The starting design is a 68-residue minibinder that lays two helices against its target, a blue light sensor protein from Sphingomonadales.

Target: MFISLIYVSHSLIAREAQEAEIDSIVTGSVERNARLGVRGALLFTEQHFAQLLEGPETAVEEVMERIIEDPRHDQITIIERKPIDGYRFPDWSIVYWGNASYMDRKIATVLHKQDALNQAGQTAQLYELIQRMAQGSHDRDAPIGRPSTK

Starting design: MSEREKLIDRLEFLIAVLGNEIGKIRKALRKVEERGKITEKTYKFLVASLEYSSELYREIKEIIKKLQ

All structures and binding effects described here are computed, not measured. Residues numbered up to 68 are the binder's; those numbered 95 and above are the target's.

On binder helix 1, F13 nestles among Y102, E128, L129 and R132, while D9, R10 and E12 form salt bridges nearby. Helix 2 sets Y52 and E59 against R132 and rests F45 on the target loop at S137, H138 and D139. This design is the first running best.

## Mutant 1: E21D/E59Y

E21 grazes G136 and S137, and E59 pairs with R132. In a word, the prediction is worse, and by a wide margin. No reliable pose emerges, but losing the charge opposite R132 is a plausible cause.

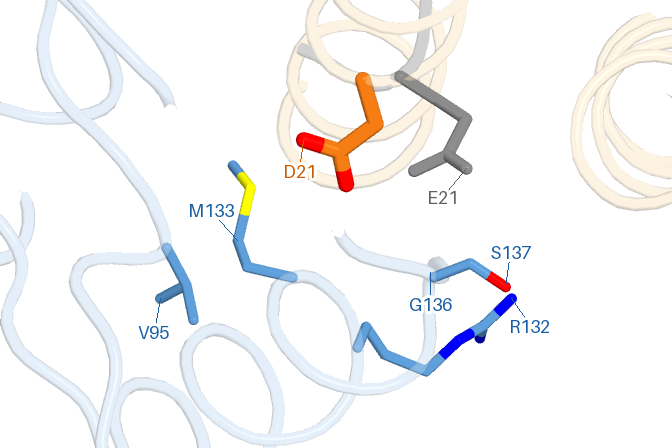
E21D overlaid on the earlier pose near G136 and S137, with the old side chain gray, the new one orange and target residues blue. Each close-up shows one of several predicted models, with close polar atoms joined by dashes; the text counts only contacts that most of the models share.

## Mutant 2: F13W/A16M

F13 lies against Y102, E128, L129 and R132, and A16 against M103. If the binder takes on these edits, engagement will likely be severely impaired. Its placement becomes uncertain. Tryptophan may be too bulky here, although neither edit is tested alone.

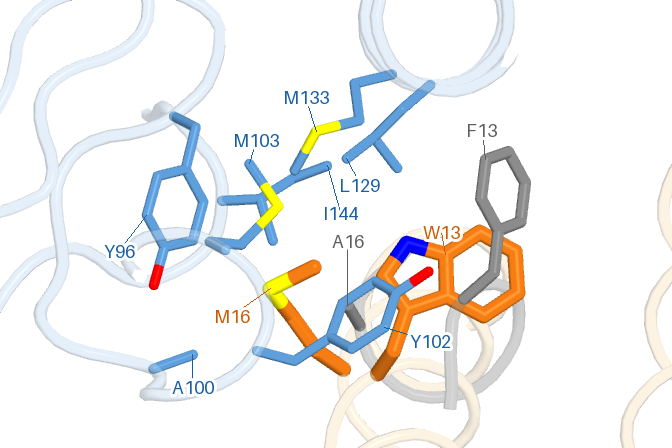
F13W/A16M with Y102, M103 and L129.

## Mutant 3: R35F/L56D

R35 forms a salt bridge with D141, while L56 brushes R132. The pair is likely a setback. D56 gains a bridge to R132, but F35 finds no steady partner and T42 loses its hydrogen bond to D139. The losses along the loop may outweigh the gain.

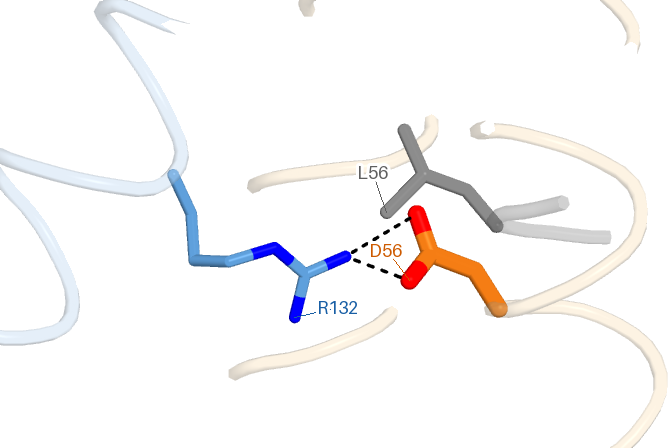
L56D with R132.

## Mutant 4: D9V/K27Q

D9 pairs with K106 and hydrogen-bonds to Q125; K27 bonds to the G145 backbone. Given these edits, the mutant is expected to fall far short of the running best. There is no dependable pose to inspect, though valine cannot replace aspartate's polar interactions.

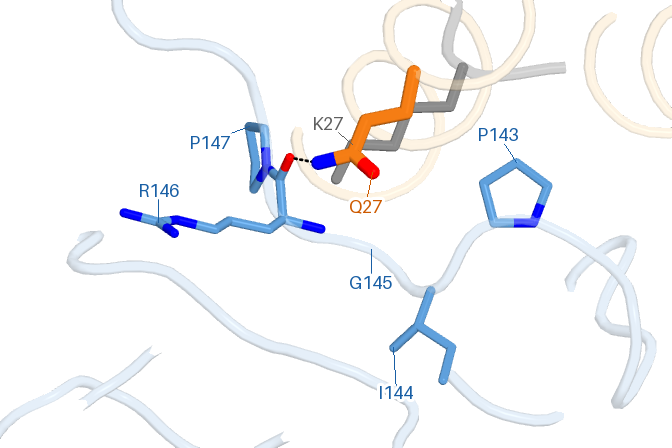
K27Q with I144, G145 and R146.

## Mutant 5: K31P/Y52M

K31 rests on A142, and Y52 hydrogen-bonds to R132 while covering Q135 and G136. Swapped into the running best, these edits impair predicted binding. M52 touches R132 and Q135 without the hydrogen bonds, and P31 makes no lasting contact. Proline may also distort helix 1.

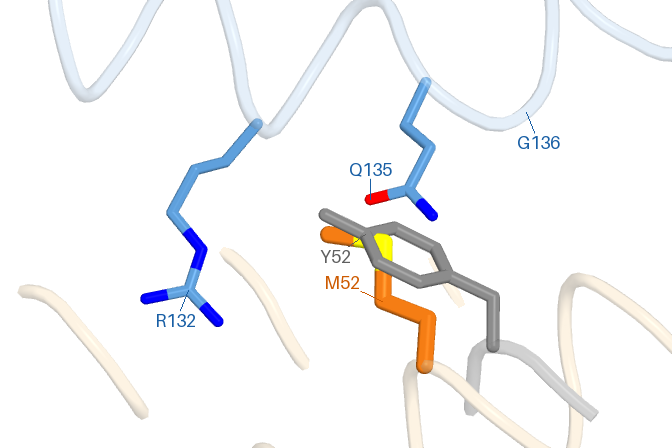
Y52M with R132, Q135 and G136.

## Mutant 6: K24N/R35L

K24 bonds to the backbones of M133 and S137, and R35 pairs with D141. By the model's account, the combination likely diminishes binding. The pose shifts, N24 bonds to the G145 backbone instead, and L35 lets go of D141. The new contacts apparently do not repay those lost.

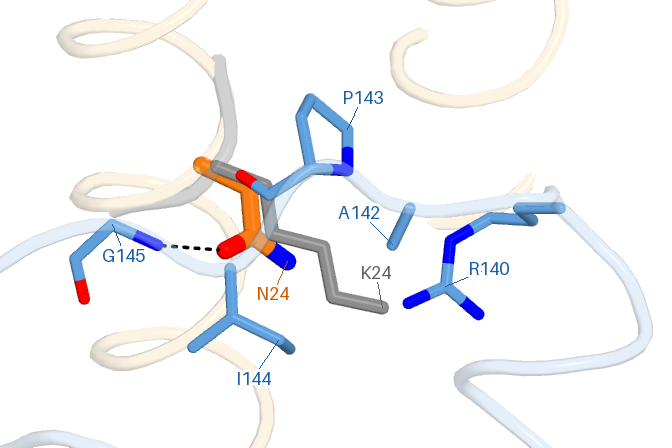
K24N near I144 and G145, with the old binder overlaid on the new pose.

## Mutant 7: E12Q/A16Y/R35N

E12 touches Y102 and pairs with R105, A16 meets M103, and R35 pairs with D141. Summed up briefly, the predicted result is much worse. The binder has no well-defined placement. Removing both salt bridges could contribute, but the tyrosine's role is unresolved.

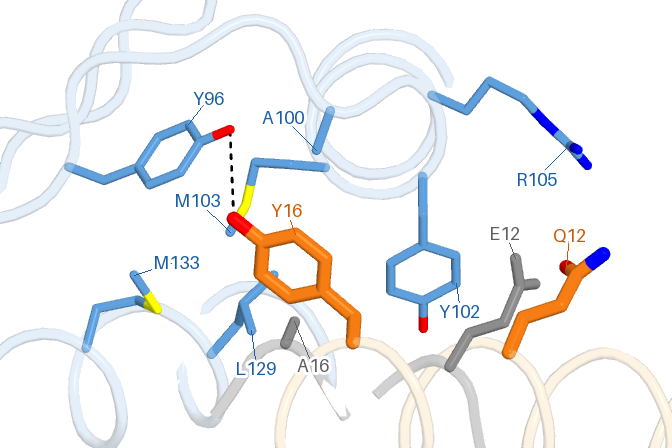
E12Q/A16Y with Y102, M103 and R105.

## Mutant 8: L14Q/V17P/L56Q

V17 presses on R132, which both leucines only skim. With these edits, engagement will likely be greatly weakened. No trustworthy pose results. A mid-helix proline removes a backbone hydrogen bond and may disrupt the binding face.

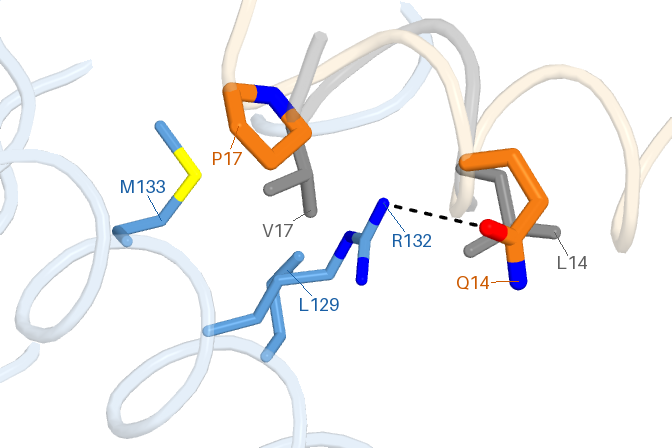
L14Q/V17P with L129, R132 and M133.

## Mutant 9: F13M/A28I

F13 occupies the patch around Y102 and L129, while A28 grazes D139 and A142. The pair is likely an improvement and becomes the running best. M13 keeps phenylalanine's partners, I28 only brushes D139, and V17 now reaches M133. Flexible methionine may let the helix settle more snugly, though its contribution is not isolated.

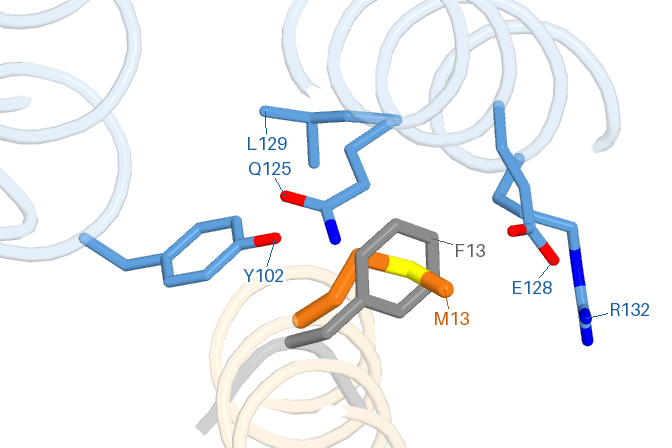
F13M with Y102, E128, L129 and R132.

## Mutant 10: M1F/M13F/K41L

M13 fills that same patch; M1 and K41 lightly touch Q125 and D141, respectively. This mutant is expected to trail the running best by far. F1 and L41 lack steady contacts, F13 misses E128, and K27 loses its bond to G145. The result fits a preference for methionine at 13, although the other edits may share the blame.

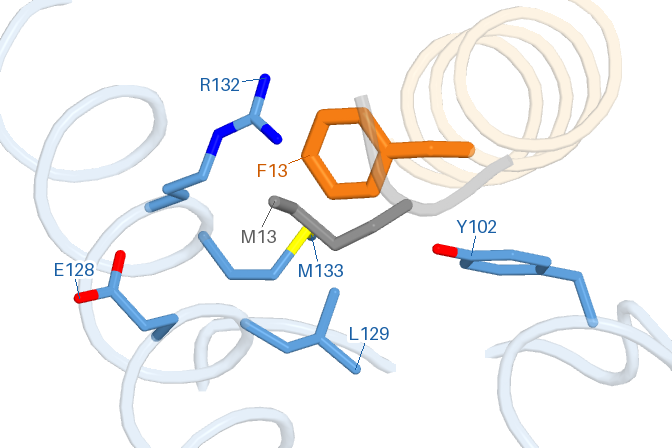
M13F with Y102, E128, L129 and R132.

## Mutant 11: A16F/K41N

In the running best, A16 touches Y102 and K41 skims D141. Swapping in these edits leaves predicted binding about the same, and they are not kept. F16 spreads across Y96, A100, Y102, M103, L129 and M133, but N20 and Y52 each lose a hydrogen bond. A ring evidently fits at 16, with gains and losses perhaps cancelling.

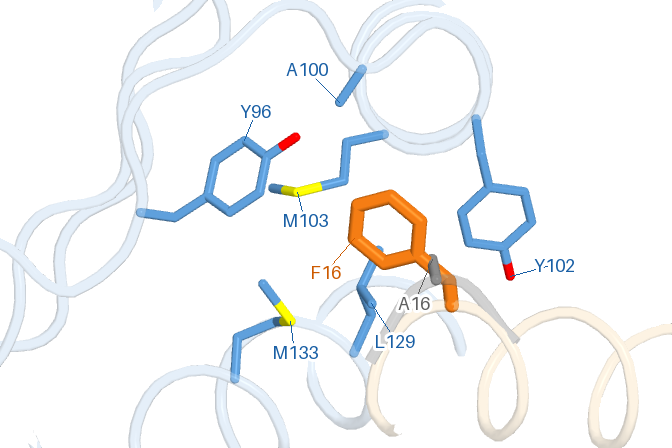
A16F with Y96, Y102, M103 and M133.

## Mutant 12: Y52W/E59Q

Y52 hydrogen-bonds to R132, and E59 pairs with its charge. According to the model, these edits likely diminish binding sharply. W52 keeps the bond to the arginine's backbone but not its side chain, and Q59 trades the salt bridge for a hydrogen bond. As in mutant 1, R132 may miss its acidic partner.

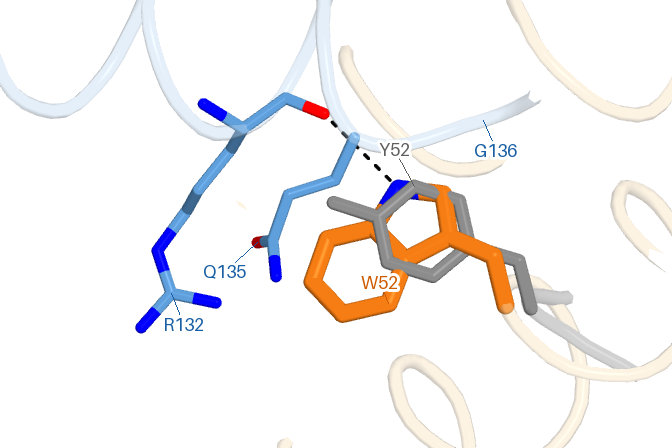
Y52W with R132, Q135 and G136.

## Mutant 13: K31R/K41N

K31 bonds to the D141 backbone and leans on A142, while K41 hardly reaches D141. The one-word prediction is worse. R31 finds no stable partner and N41 only grazes the loop, so the loss probably reflects K31's unreplaced contacts.

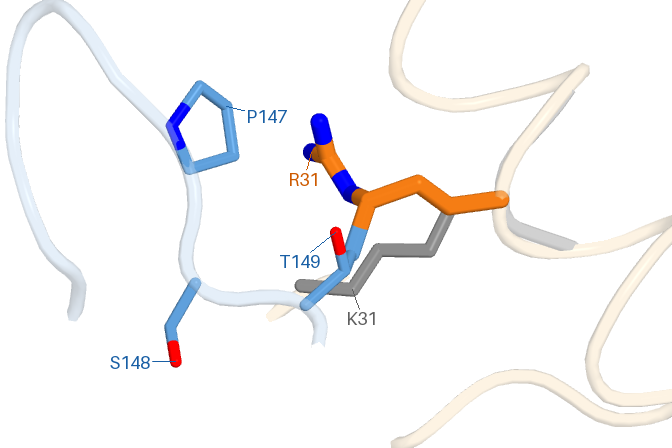
K31R near P147, S148 and T149, with the old binder overlaid on the new pose.

## Mutant 14: R30Q/K41Q

R30 brushes S148, and K41 brushes D141. If the binder adopts both glutamines, engagement will likely be preserved; the running best stays. Neither holds a contact, and K27 loses its bond to G145, suggesting that these interactions matter little here.

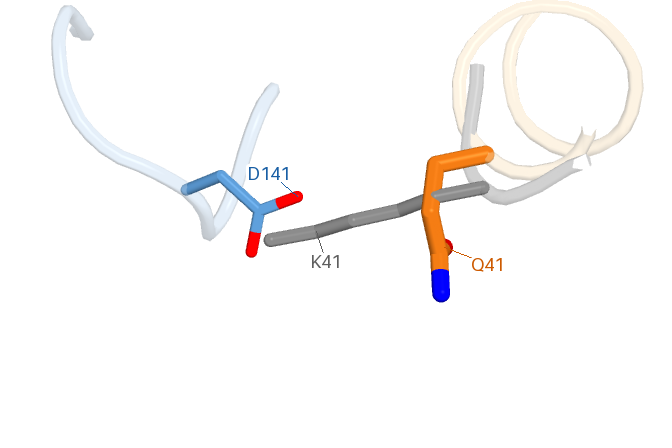
K41Q with D141.

## Mutant 15: I28A/K31R/K41N

I28 skims D139, K31 holds D141 and A142, and K41 grazes D141. The trio is likely an improvement and is carried forward. R31 forms a salt bridge with D139 and lies on A142 and P143, while N41 and T39 hydrogen-bond to D141. Only position 28 distinguishes this design from mutant 13, so alanine makes the difference in this setting, perhaps by leaving room for arginine to reach D139.

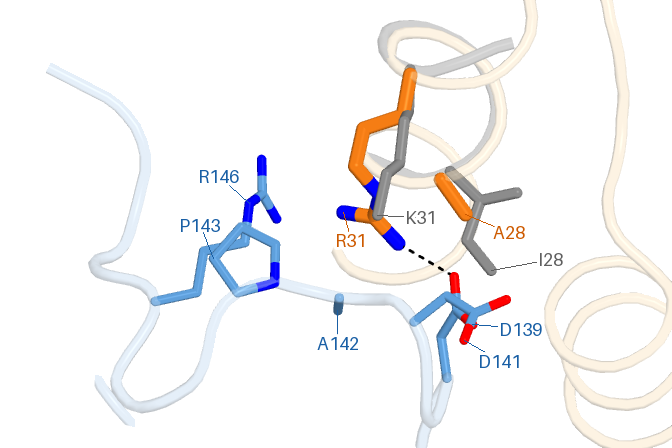
I28A/K31R with D139, A142 and P143.

## Mutant 16: E12M/S49D

E12 touches Y102 and pairs with R105; S49 scarcely meets S137. Given these edits, the mutant is expected to surpass the running best, which it replaces. M12 stays on Y102 without the salt bridge, and D49 hydrogen-bonds to the S137 backbone. Nonpolar contact with the ring, a firmer hold on the loop, or both could explain the gain.

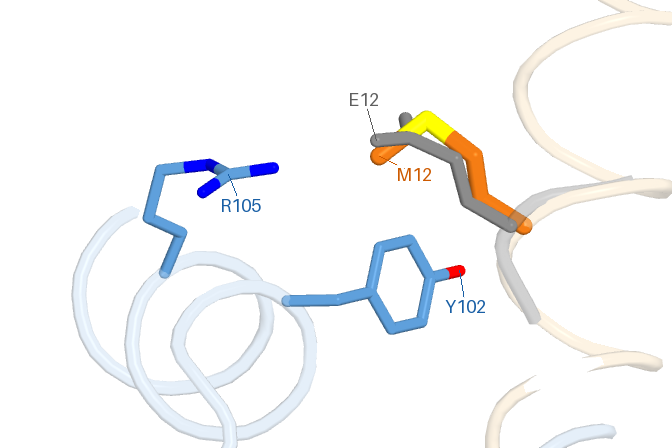
E12M with Y102 and R105.

## Mutant 17: D9G/T39S

D9 pairs with K106, and T39, in the binder's loop, bonds to D141. Placed in the running best, these edits severely impair predicted binding. As in mutant 4, which also replaces D9, the pose becomes unreliable. The K106 bridge may be an anchor, and glycine may also loosen the helix.

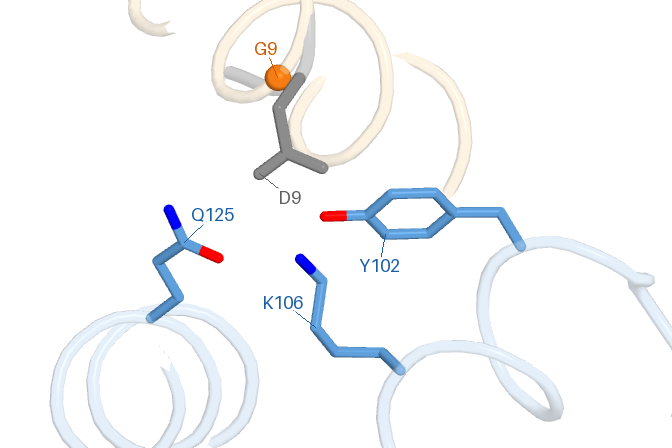
D9G overlaid on the earlier pose near Y102, K106 and Q125.

## Mutant 18: L14R/F45Y/Y52W

L14 grazes R132, F45 covers S137 through D139, and Y52 bonds to the R132 backbone. The model suggests that binding is greatly diminished. Y45 keeps the same neighbors, but W52 loses the backbone bond, and R14 takes over E128 from R10 while sitting close to R132. Charge repulsion and the missing bond may both contribute.

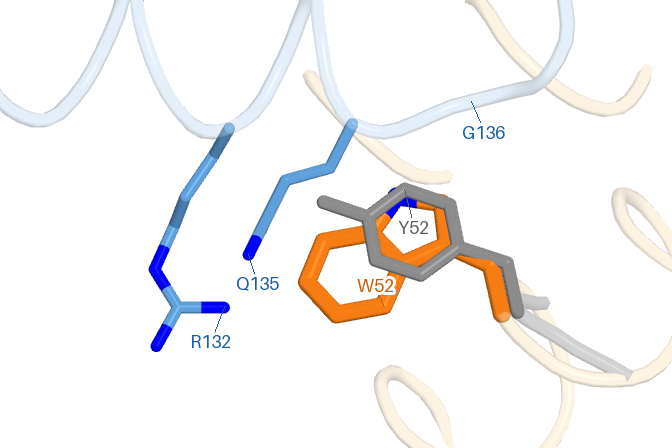
Y52W with R132, Q135 and G136.

## Mutant 19: M12E/N41R/D49Q

M12 rests on Y102, N41 bonds to D141, and D49 bonds to the S137 backbone. In short, the prediction is far worse. E12 regains R105 and Q49 keeps the backbone bond. R41 pairs with D141 but approaches the positive R140, while T42 loses D139 and M13 loses R132. These disturbances may cost more than the added salt bridges return.

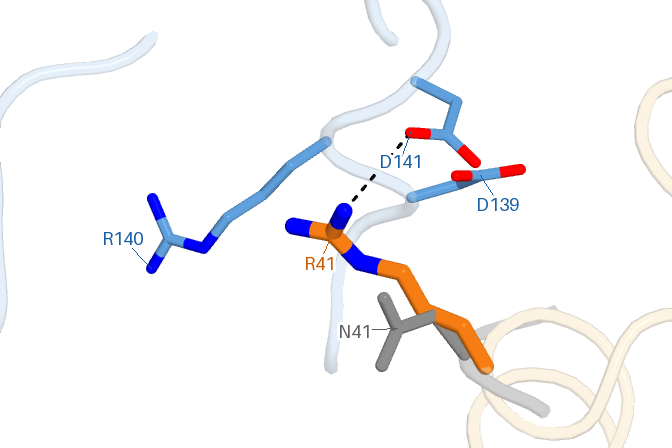
N41R with D139, R140 and D141.

## What the target favors

The overall best is mutant 16, which carries E12M/F13M/K31R/K41N/S49D and is predicted to bind far better than the start, with a confidently modelled interface.

Final design: MSEREKLIDRLMMLIAVLGNEIGKIRKALRRVEERGKITENTYKFLVADLEYSSELYREIKEIIKKLQ

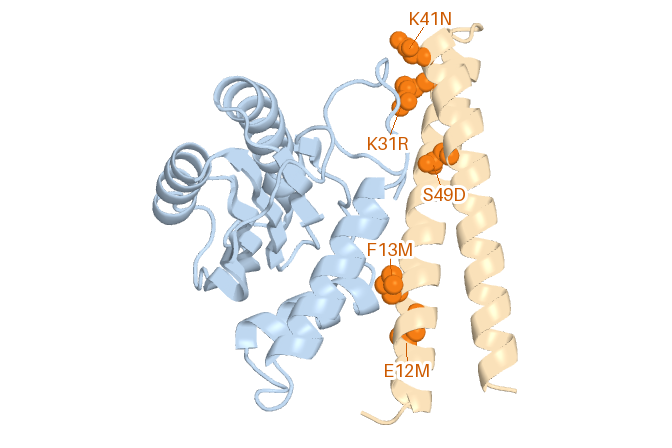
The final complex, with the target pale blue, the binder pale orange and side chains that differ from the start as orange spheres.

Against the target's helices, the predictions favor a nonpolar center with charged edges. M12, M13, A16 and V17 cover the surface around Y102, M103, L129 and M133. Acids at 9 and 59 meet K106 and R132, R10 meets E128, and tyrosine at 52 bonds to the R132 backbone.

Along the target's loops, they favor hydrogen-bonding side chains such as N20, K24, N41, T42 and D49, alongside the ring of F45. Arginine at 31 reaches D139 when position 28 is alanine rather than isoleucine.

The predictions disfavor proline in helix 1, tryptophan at 13 or 52, removal of the charges at 9, 35 or 59, and new arginines beside R132 or R140. Because these edits all come in combinations, each warning is an inference about the individual residue.